The target is a small, largely helical phage protein from Clostridioides.

Target sequence: MNKIQKDKVDKYKNILKRLDNAEAYYNQLDDSKFKDIEKSSAYITLCNLIKEAGELYIELKEENIMVSRWN

The site spans a helical surface, where nonpolar L46, I50 and I58 lie among charged residues such as E23 and K61, and the loop running from M66 to N71 at the end of the chain. The binder is an antibody Fv.

Starting design: VH: QVQLQESGPGLVKPSETLSLTCTVSGGSIREAHIDWTWIRQSPGKGLEWIGHIDLSGTTNYNPSLKSRLTISIDTSKTQFSLKLSSVTAADTAIYYCVRDDLKDNKAIWGQGTMVTVSS VL: DIQMTQSPSSLSASVGDRVTITCQASQDIGWEFNWYQQKPGKAPKLLIYDASNLQTGVPSRFSGSGSGTDFTFTISSLQPEDIATYFCQHASLFESAFGGGTKVEIK

Predicted complex (target, then binder):
């Protein structure tokens, strides 16, 4: 695995950590205020991290690099 | 405790659209680490993965079904759904919805619902 | 497309026998591979995830091994309650495929 691929793996692991934090924060917010600016912003952040993680997972798989689907 | 229940018509005419809903109870549908999944089972093809959707709305579909398939999620109703257009007898199967938890490697399956495609 | 070739399609064994089921993936899938058990009229139940990890509550007589393309499922001592059909599955974040199944019966 070359340096670029190692950097992608590190980026993927970092995104998963940020994803766990974003999910925990989102879940602490009151659901009745979902259209609230804070709740909506937290939700958008969470969704963007999910997409970014999925995209990077696909890139690594296409390069035959094994990573966990979430851990 | 999370439970999944499939619902929809048990009989669909050829060329029409098969439409199913999975209702999630006893938990949240707003979990980042879940693939909300459809799988079917028939005597001819056994278990066949149809596709899944995550919280972000990102979908992945079985290539053999992709041109006829839509999976959707409605977080306000705690539901996700399947639409398969232009059905034939080959689409006759038991349809399962599945909560595939990527974080803890657990899978929760619905009871399954039989769908028959017949005139 | 990744295809899973499972064998045998059926087998019959005595209580206490060692049972072995195999699956081959059409290409290298690493360890993204699971084993399921299905009893008649029930949804499949996940027994083993990521090729070799026992799911919580699954008896230790069940085991899995392999990586890449060749995977093996073993019941070390067959019990009457193990009568079922067993399925292998490849599962990544973006695709999944099942083997054709192995029906296990008691002689």
């Amino acid at each position: 695995m070359n340096k670029i691929q190692k950097d992608k793996v590190d980026k993927y692991k970092n995104i998963l950590k940020r994803l766990d934090n974003a999910e925990a924060y989102y879940n602490q917010l009151d659901d009745s205020k979902f259209k609230d600016i804070e709740k909506s912003s937290a939700y958008i952040t969470l969704c963007n991290l999910i997409k970014e993680a999925g995209e990077l997972y696909i890139e690594l798989k296409e390069e035959n690099i094994m990573v966990s689907r979430w851990n | 405790q999370v439970q999944l229940q499939e619902s929809g018509p048990g009989l669909v005419k050829p060329s029409e659209t098969l439409s199913l809903t999975c209702t999630v109870s006893g938990g949240s549908i707003r979990e980042a680490h879940i693939d909300w999944t459809w799988i079917r089972q028939s005597p001819g093809k056994g278990l066949e993965w149809i596709g899944h959707i995550d919280l972000s709305g990102t979908t992945n579909y079985n290539p053999s079904l992709k041109s006829r398939l839509t999976i959707s999620i409605d977080t306000s109703k705690t539901q996700f759904s399947l639409k398969l257009s232009s059905v034939t007898a080959a689409d006759t199967a038991i349809y399962y919805c599945v909560r595939d938890d990527l974080k803890d490697n657990k899978a929760i399956w619905g009871q399954g619902t039989m769908v028959t495609v017949s005139s | 497309d990744i295809q899973m070739t499972q064998s045998p399609s059926s087998l019959s064994a005595s209580v206490g026998d060692r049972v072995t089921i195999t699956c081959q993936a059409s290409q290298d899938i690493g360890w993204e591979f699971n084993w399921y058990q299905q009893k008649p009229g029930k949804a499949p139940k996940l027994l083993i995830y990521d090729a070799s990890n026992l799911q919580t509550g699954v008896p230790s007589r069940f085991s899995g091994s392999g990586s890449g393309t060749d995977f093996t499922f073993t019941i070390s001592s067959l019990q009457p309650e193990d009568i079922a059909t067993y399925f292998c599955q490849h599962a990544s974040l973006f695709e999944s495929a099942f083997g054709g199944g192995t029906k296990v019966e008691i002689k």

H: and L: mark the binder's heavy and light chains, numbered sequentially along each, and unprefixed residues belong to the target. All structures and binding effects here are computed, not measured. Each round is compared with the reference, the best design so far.

Problem: What do H:R30K + H:T58E, in CDR-H1 and CDR-H2, do to the starting design?

Solution: The pair underperforms in silico. Lysine keeps arginine's packing on Y26 and adds a backbone hydrogen bond to N27, but sits near the like charge of K39. H:T58 only grazed K51, and glutamate finds no steady partner. H:L55 and H:S56 also lose hold of I50. Repulsion or lost packing could be responsible, and neither mutation can be singled out.

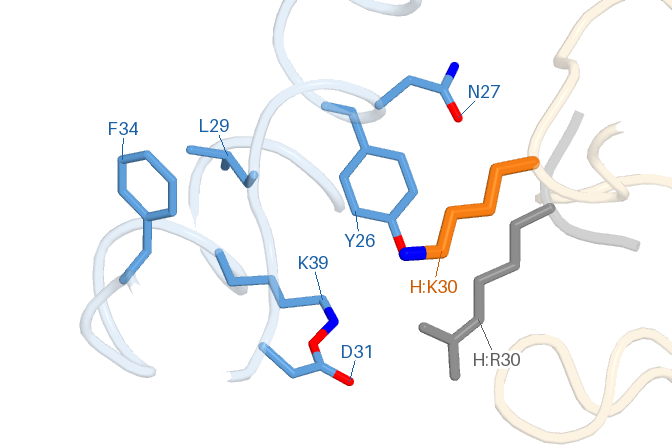
H:R30K near Y26, N27 and K39, with the old side chain gray, the new one orange and target residues blue. Dashes in these pictures mark polar contacts in a single prediction; only those that persist from model to model count as bonds in the text.

Problem: How does the design respond to H:S56K + H:K103P, in CDR-H2 and CDR-H3?

Solution: They are predicted to be severely damaging, and the variant cannot be placed reliably on the target. H:S56 lay against C47, I50 and K51, where lysine might be crowded and repelled. H:K103 formed a salt bridge with D20, packed on W70 and made a backbone hydrogen bond to N71, while proline has no charge and constrains the backbone. Either mutation could be at fault.

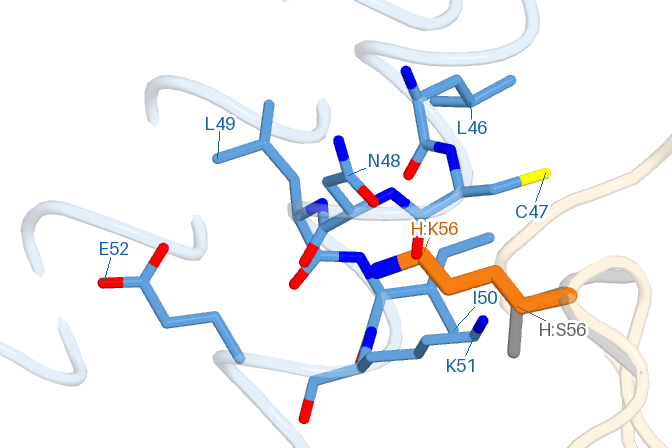
H:S56K beside C47, I50 and K51, with the variant laid onto the earlier design's pose.

Problem: What follows from L:S92D in CDR-L3?

Solution: It is predicted to weaken binding greatly. Serine merely brushed Y57 and R69, and aspartate approaches K61 without forming a salt bridge. H:H33 gains a hydrogen bond to E23, but H:L102 leaves W70 and L:W31 leaves V67 and S68. An unpaired charge may be unsettling the hold on the target's terminal loop.

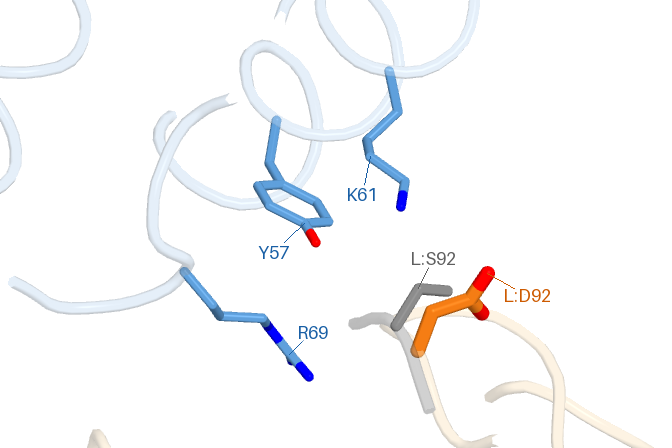
L:S92D with Y57, K61 and R69.

Problem: How does CDR-H3 fare with H:D100S + H:N105G?

Solution: These mutations are expected to hurt. The salt bridge from H:D100 to R69 disappears, while position 105 stays at the fringe of R69. The backbone bond from H:K103 to N71 goes too. Losing the charge pair is the likeliest cause, although glycine may also loosen the loop.

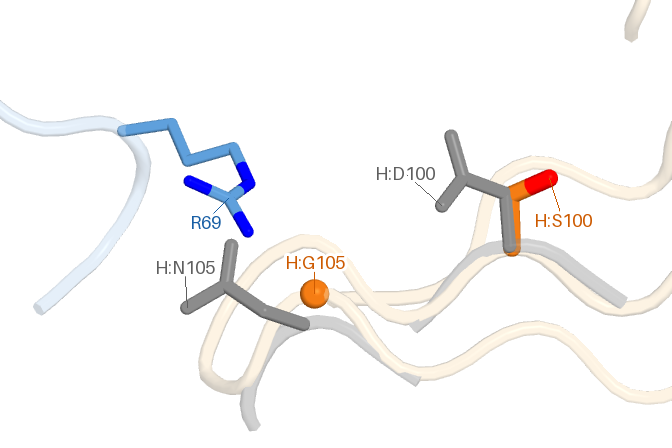
H:D100S + H:N105G beside R69.

Problem: What happens when L:G30S puts a side chain into CDR-L1?

Solution: The variant underperforms the reference in silico. Glycine hardly reached M66, whereas serine packs on it and hydrogen-bonds to N64. However, neighbouring L:W31 loses V67 and S68, and H:A32 loses L46. The local gains seem to cost more valuable packing.

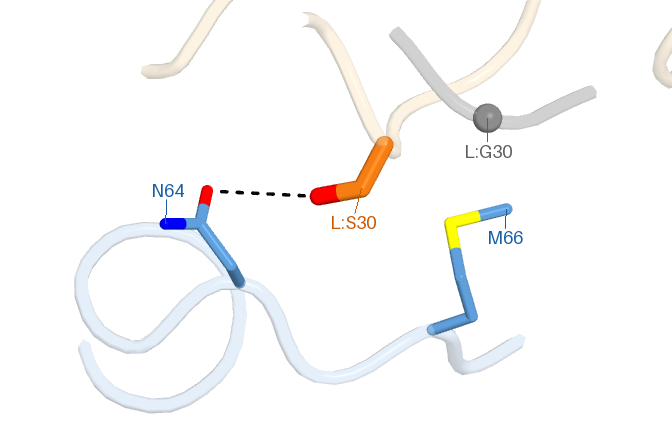
L:G30S with N64 and M66.

Problem: Does H:L102I, a swap of isomers in CDR-H3, matter?

Solution: It is predicted to strengthen binding, and this design becomes the reference. Both residues pack on R69 and W70, so the contacts do not explain the gain. Branching closer to the backbone may subtly alter the fit.

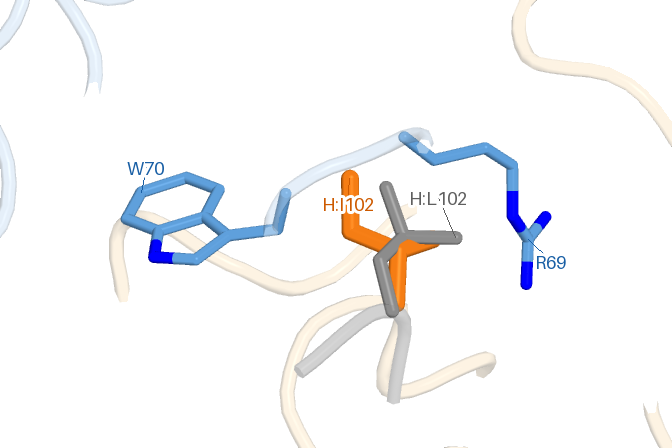
H:L102I against R69 and W70.

Problem: What is the effect of H:H33Q in CDR-H1?

Solution: It is expected to hurt badly, and no dependable binding arrangement emerges. In the reference, histidine hydrogen-bonds to E23 and packs on W70. Glutamine can also donate hydrogen bonds, but lacks the flat, rigid ring that probably lets histidine serve both partners.

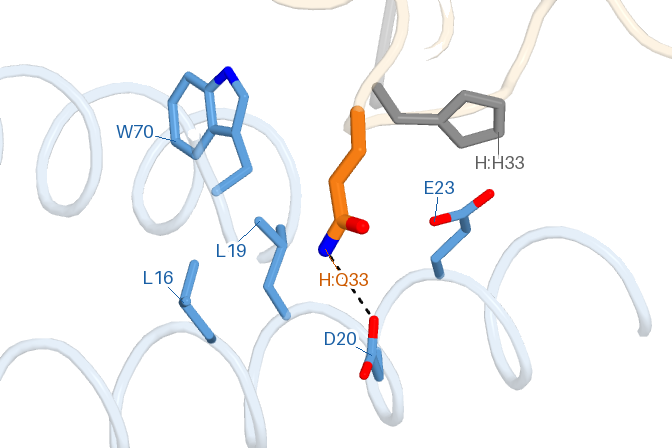
H:H33Q near D20, E23 and W70.

Problem: What does the larger side chain of L:A91L do in CDR-L3?

Solution: The mutation is predicted to be advantageous and joins H:L102I in the reference. Alanine scarcely reached R69, but leucine packs against it, and H:N105 gains a hydrogen bond to the same arginine. L:E32 gives up its bonds to Y57 and K61. Arginine offers a hydrocarbon stem as well as a charge, and enclosing it apparently outweighs those losses.

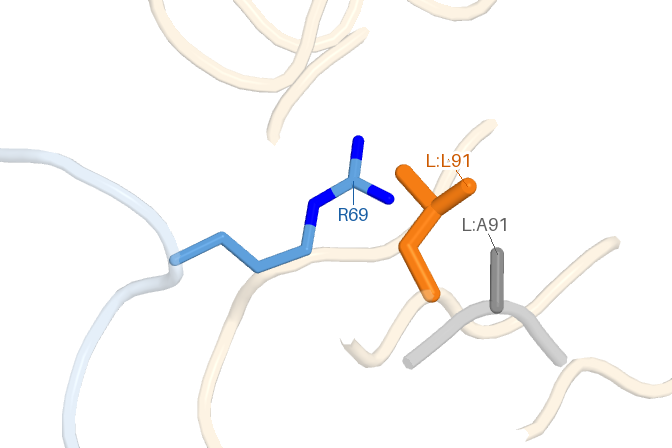
L:A91L next to R69.

Problem: What comes of placing charges in both CDR3 loops with H:I102K + L:F94D?

Solution: The variant outperforms the reference in silico, and both mutations are carried forward. Lysine still packs on R69 and W70, presumably through its methylene chain. L:F94 lay on Y57, I58 and K61, whereas aspartate lets go of Y57, keeps I58 and forms a salt bridge with K61. L:S92 also hydrogen-bonds to K61, and L:E32 pairs with R69. Better charge matching is a plausible reason, but the credit belongs to the pair.

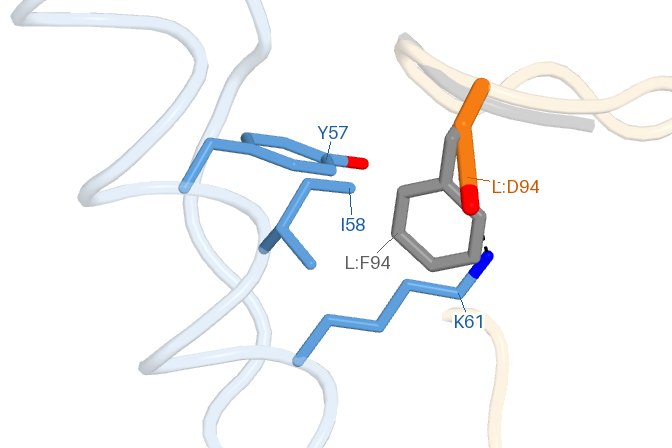
L:F94D with Y57, I58 and K61.

Problem: In this setting, how does L:S92M behave?

Solution: It is predicted to be tolerated, with no clear gain, so serine stays. Serine packed on Y57 and hydrogen-bonded to K61, while methionine packs on K61 and M66. The flexible, uncharged chain seems to replace those contacts with others of similar worth.

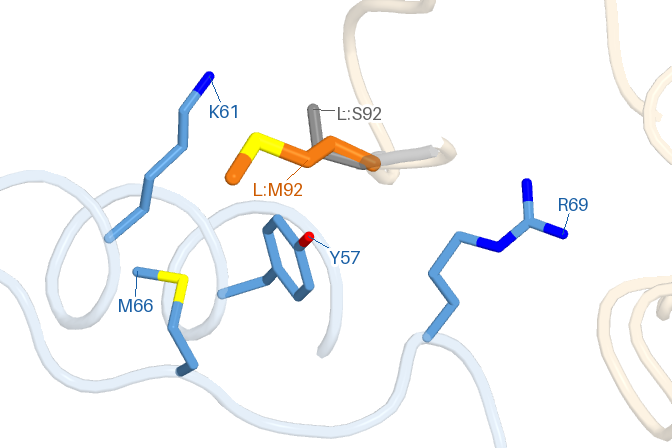
L:S92M among Y57, K61, M66 and R69.

Problem: What do H:D100N + L:L91I, both facing R69, change?

Solution: Together they are predicted to weaken binding. Neutral asparagine loses aspartate's salt bridge, and isoleucine only skims the arginine that leucine packed against. H:K102 loses R69 as well. This echoes the earlier round that removed H:D100, although neither round tests that position alone.

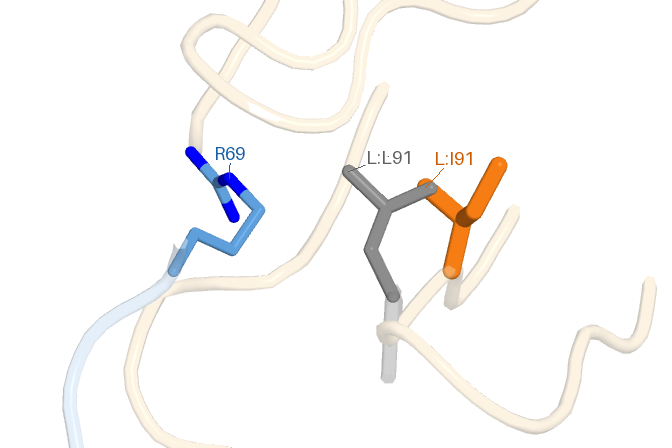
L:L91I beside R69.

Problem: How does an aromatic ring in CDR-H2, H:L55F, affect the design?

Solution: It performs about level with the reference in silico and is not kept. Leucine packed on Y43, and phenylalanine extends this to Y26, L46, C47 and I50, with a backbone hydrogen bond to Y43. Yet H:A32 loses I50, while H:R30 and framework residue H:T75 lose E38. The ring suits this nonpolar patch, but may gain its contacts at the expense of others.

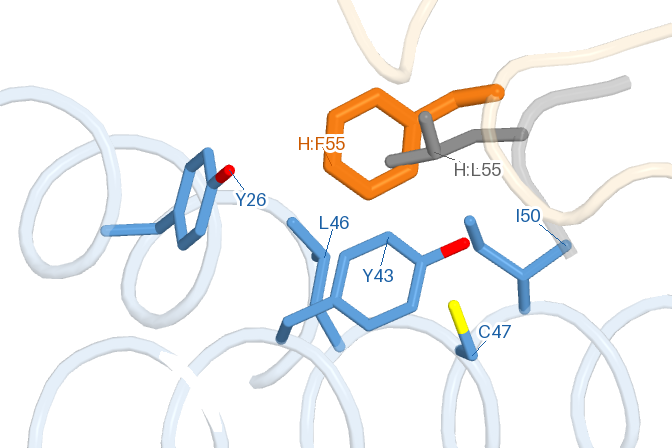
H:L55F with Y26, Y43, L46, C47 and I50.

Problem: And what of a ring in CDR-L3, with L:S92Y?

Solution: It is predicted to be highly damaging. Tyrosine loses serine's packing on Y57 and its hydrogen bond to K61, which it now just grazes. Farther away, H:K103 loses N71 and its current salt-bridge partner, E23. Since methionine was tolerated, rigid bulk is a likelier problem than length alone.

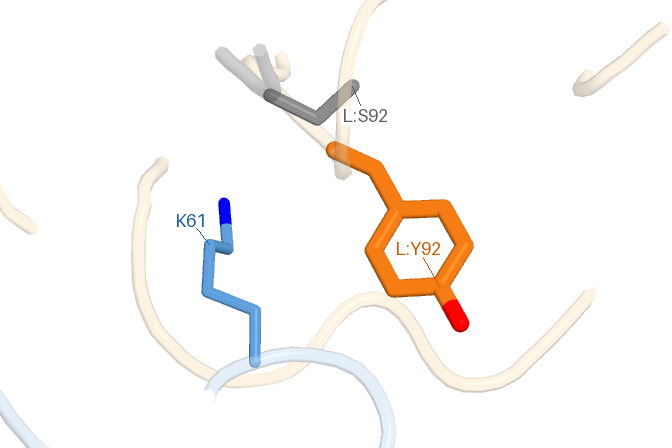
L:S92Y near K61, with the old binder laid onto the new pose.

Problem: What happens when H:N105E adds an acid near R69?

Solution: Predicted binding is essentially unchanged, and the reference stands. Asparagine hydrogen-bonded to R69, but glutamate makes no lasting target contact. R69 already pairs with H:D100 and L:E32 in the reference, so another acid may have little to offer.

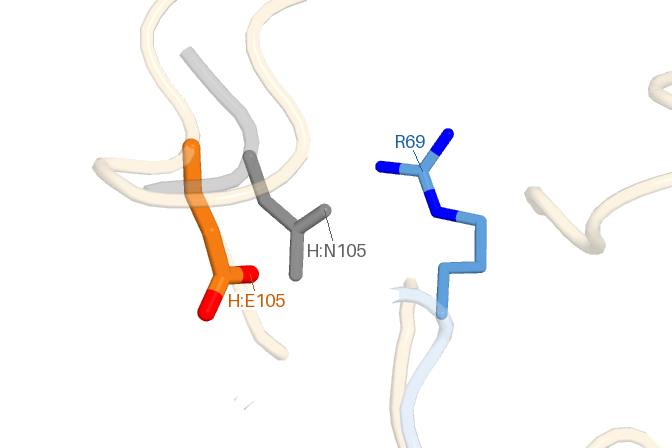
H:N105E near R69.

Problem: What does removing a CDR-H3 charge through H:K103M do?

Solution: It is expected neither to help nor to hurt appreciably, and lysine is retained. Methionine loses the salt bridge to E23 but preserves the packing on W70 and the backbone bond to N71. This suggests that the long chain and the backbone matter more here than the charge.

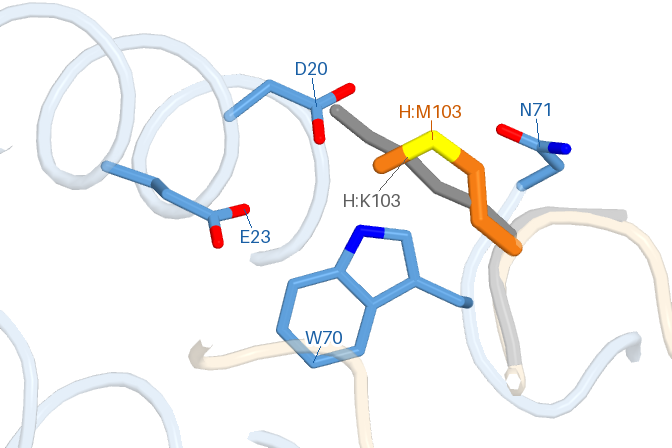
H:K103M with D20, E23, W70 and N71.

The best design overall comes from round 9 and differs from the start by H:L102K + L:A91L + L:F94D. It far outperforms the starting design in silico, with a confidently modelled interface.

Final design: VH: QVQLQESGPGLVKPSETLSLTCTVSGGSIREAHIDWTWIRQSPGKGLEWIGHIDLSGTTNYNPSLKSRLTISIDTSKTQFSLKLSSVTAADTAIYYCVRDDKKDNKAIWGQGTMVTVSS VL: DIQMTQSPSSLSASVGDRVTITCQASQDIGWEFNWYQQKPGKAPKLLIYDASNLQTGVPSRFSGSGSGTDFTFTISSLQPEDIATYFCQHLSLDESAFGGGTKVEIK

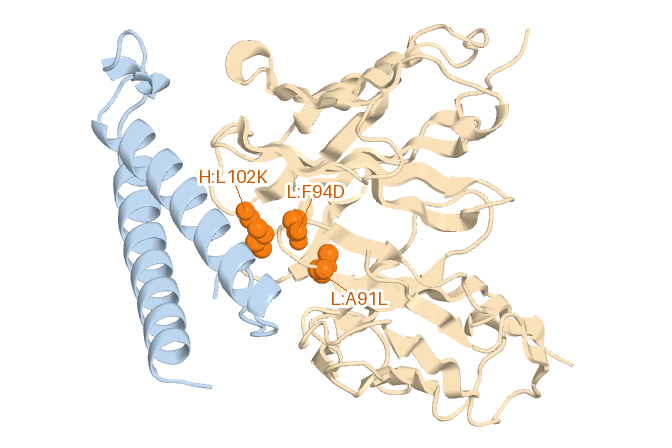
The whole final complex, with the target pale blue, the binder pale orange and side chains that differ from the start as orange spheres.

What, then, does this target want? The predictions favor a close hold on its terminal loop. Around R69, that means an acid at H:100, leucine at L:91 and the supporting glutamate at L:32. Against W70, they favor histidine at H:33, which also reaches E23, and side chains with substantial hydrocarbon portions at H:102 and H:103. L:W31 should stay on M66, V67 and S68, with glycine beside it at L:30.

On the helices, the favored design meets K61 with L:D94, L:E95 and L:S92, and keeps small H:A32 and H:S56 against I50. Leucine or phenylalanine serves at H:55, and methionine is acceptable at L:92.

The predictions argue against aspartate or tyrosine at L:92, glutamine at H:33 and serine at L:30. Less certainly, because these mutations came in pairs, they disfavor neutralizing H:100, lysine at H:56 and proline at H:103. Added contacts tend to bring no predicted benefit when they displace the packing already in place.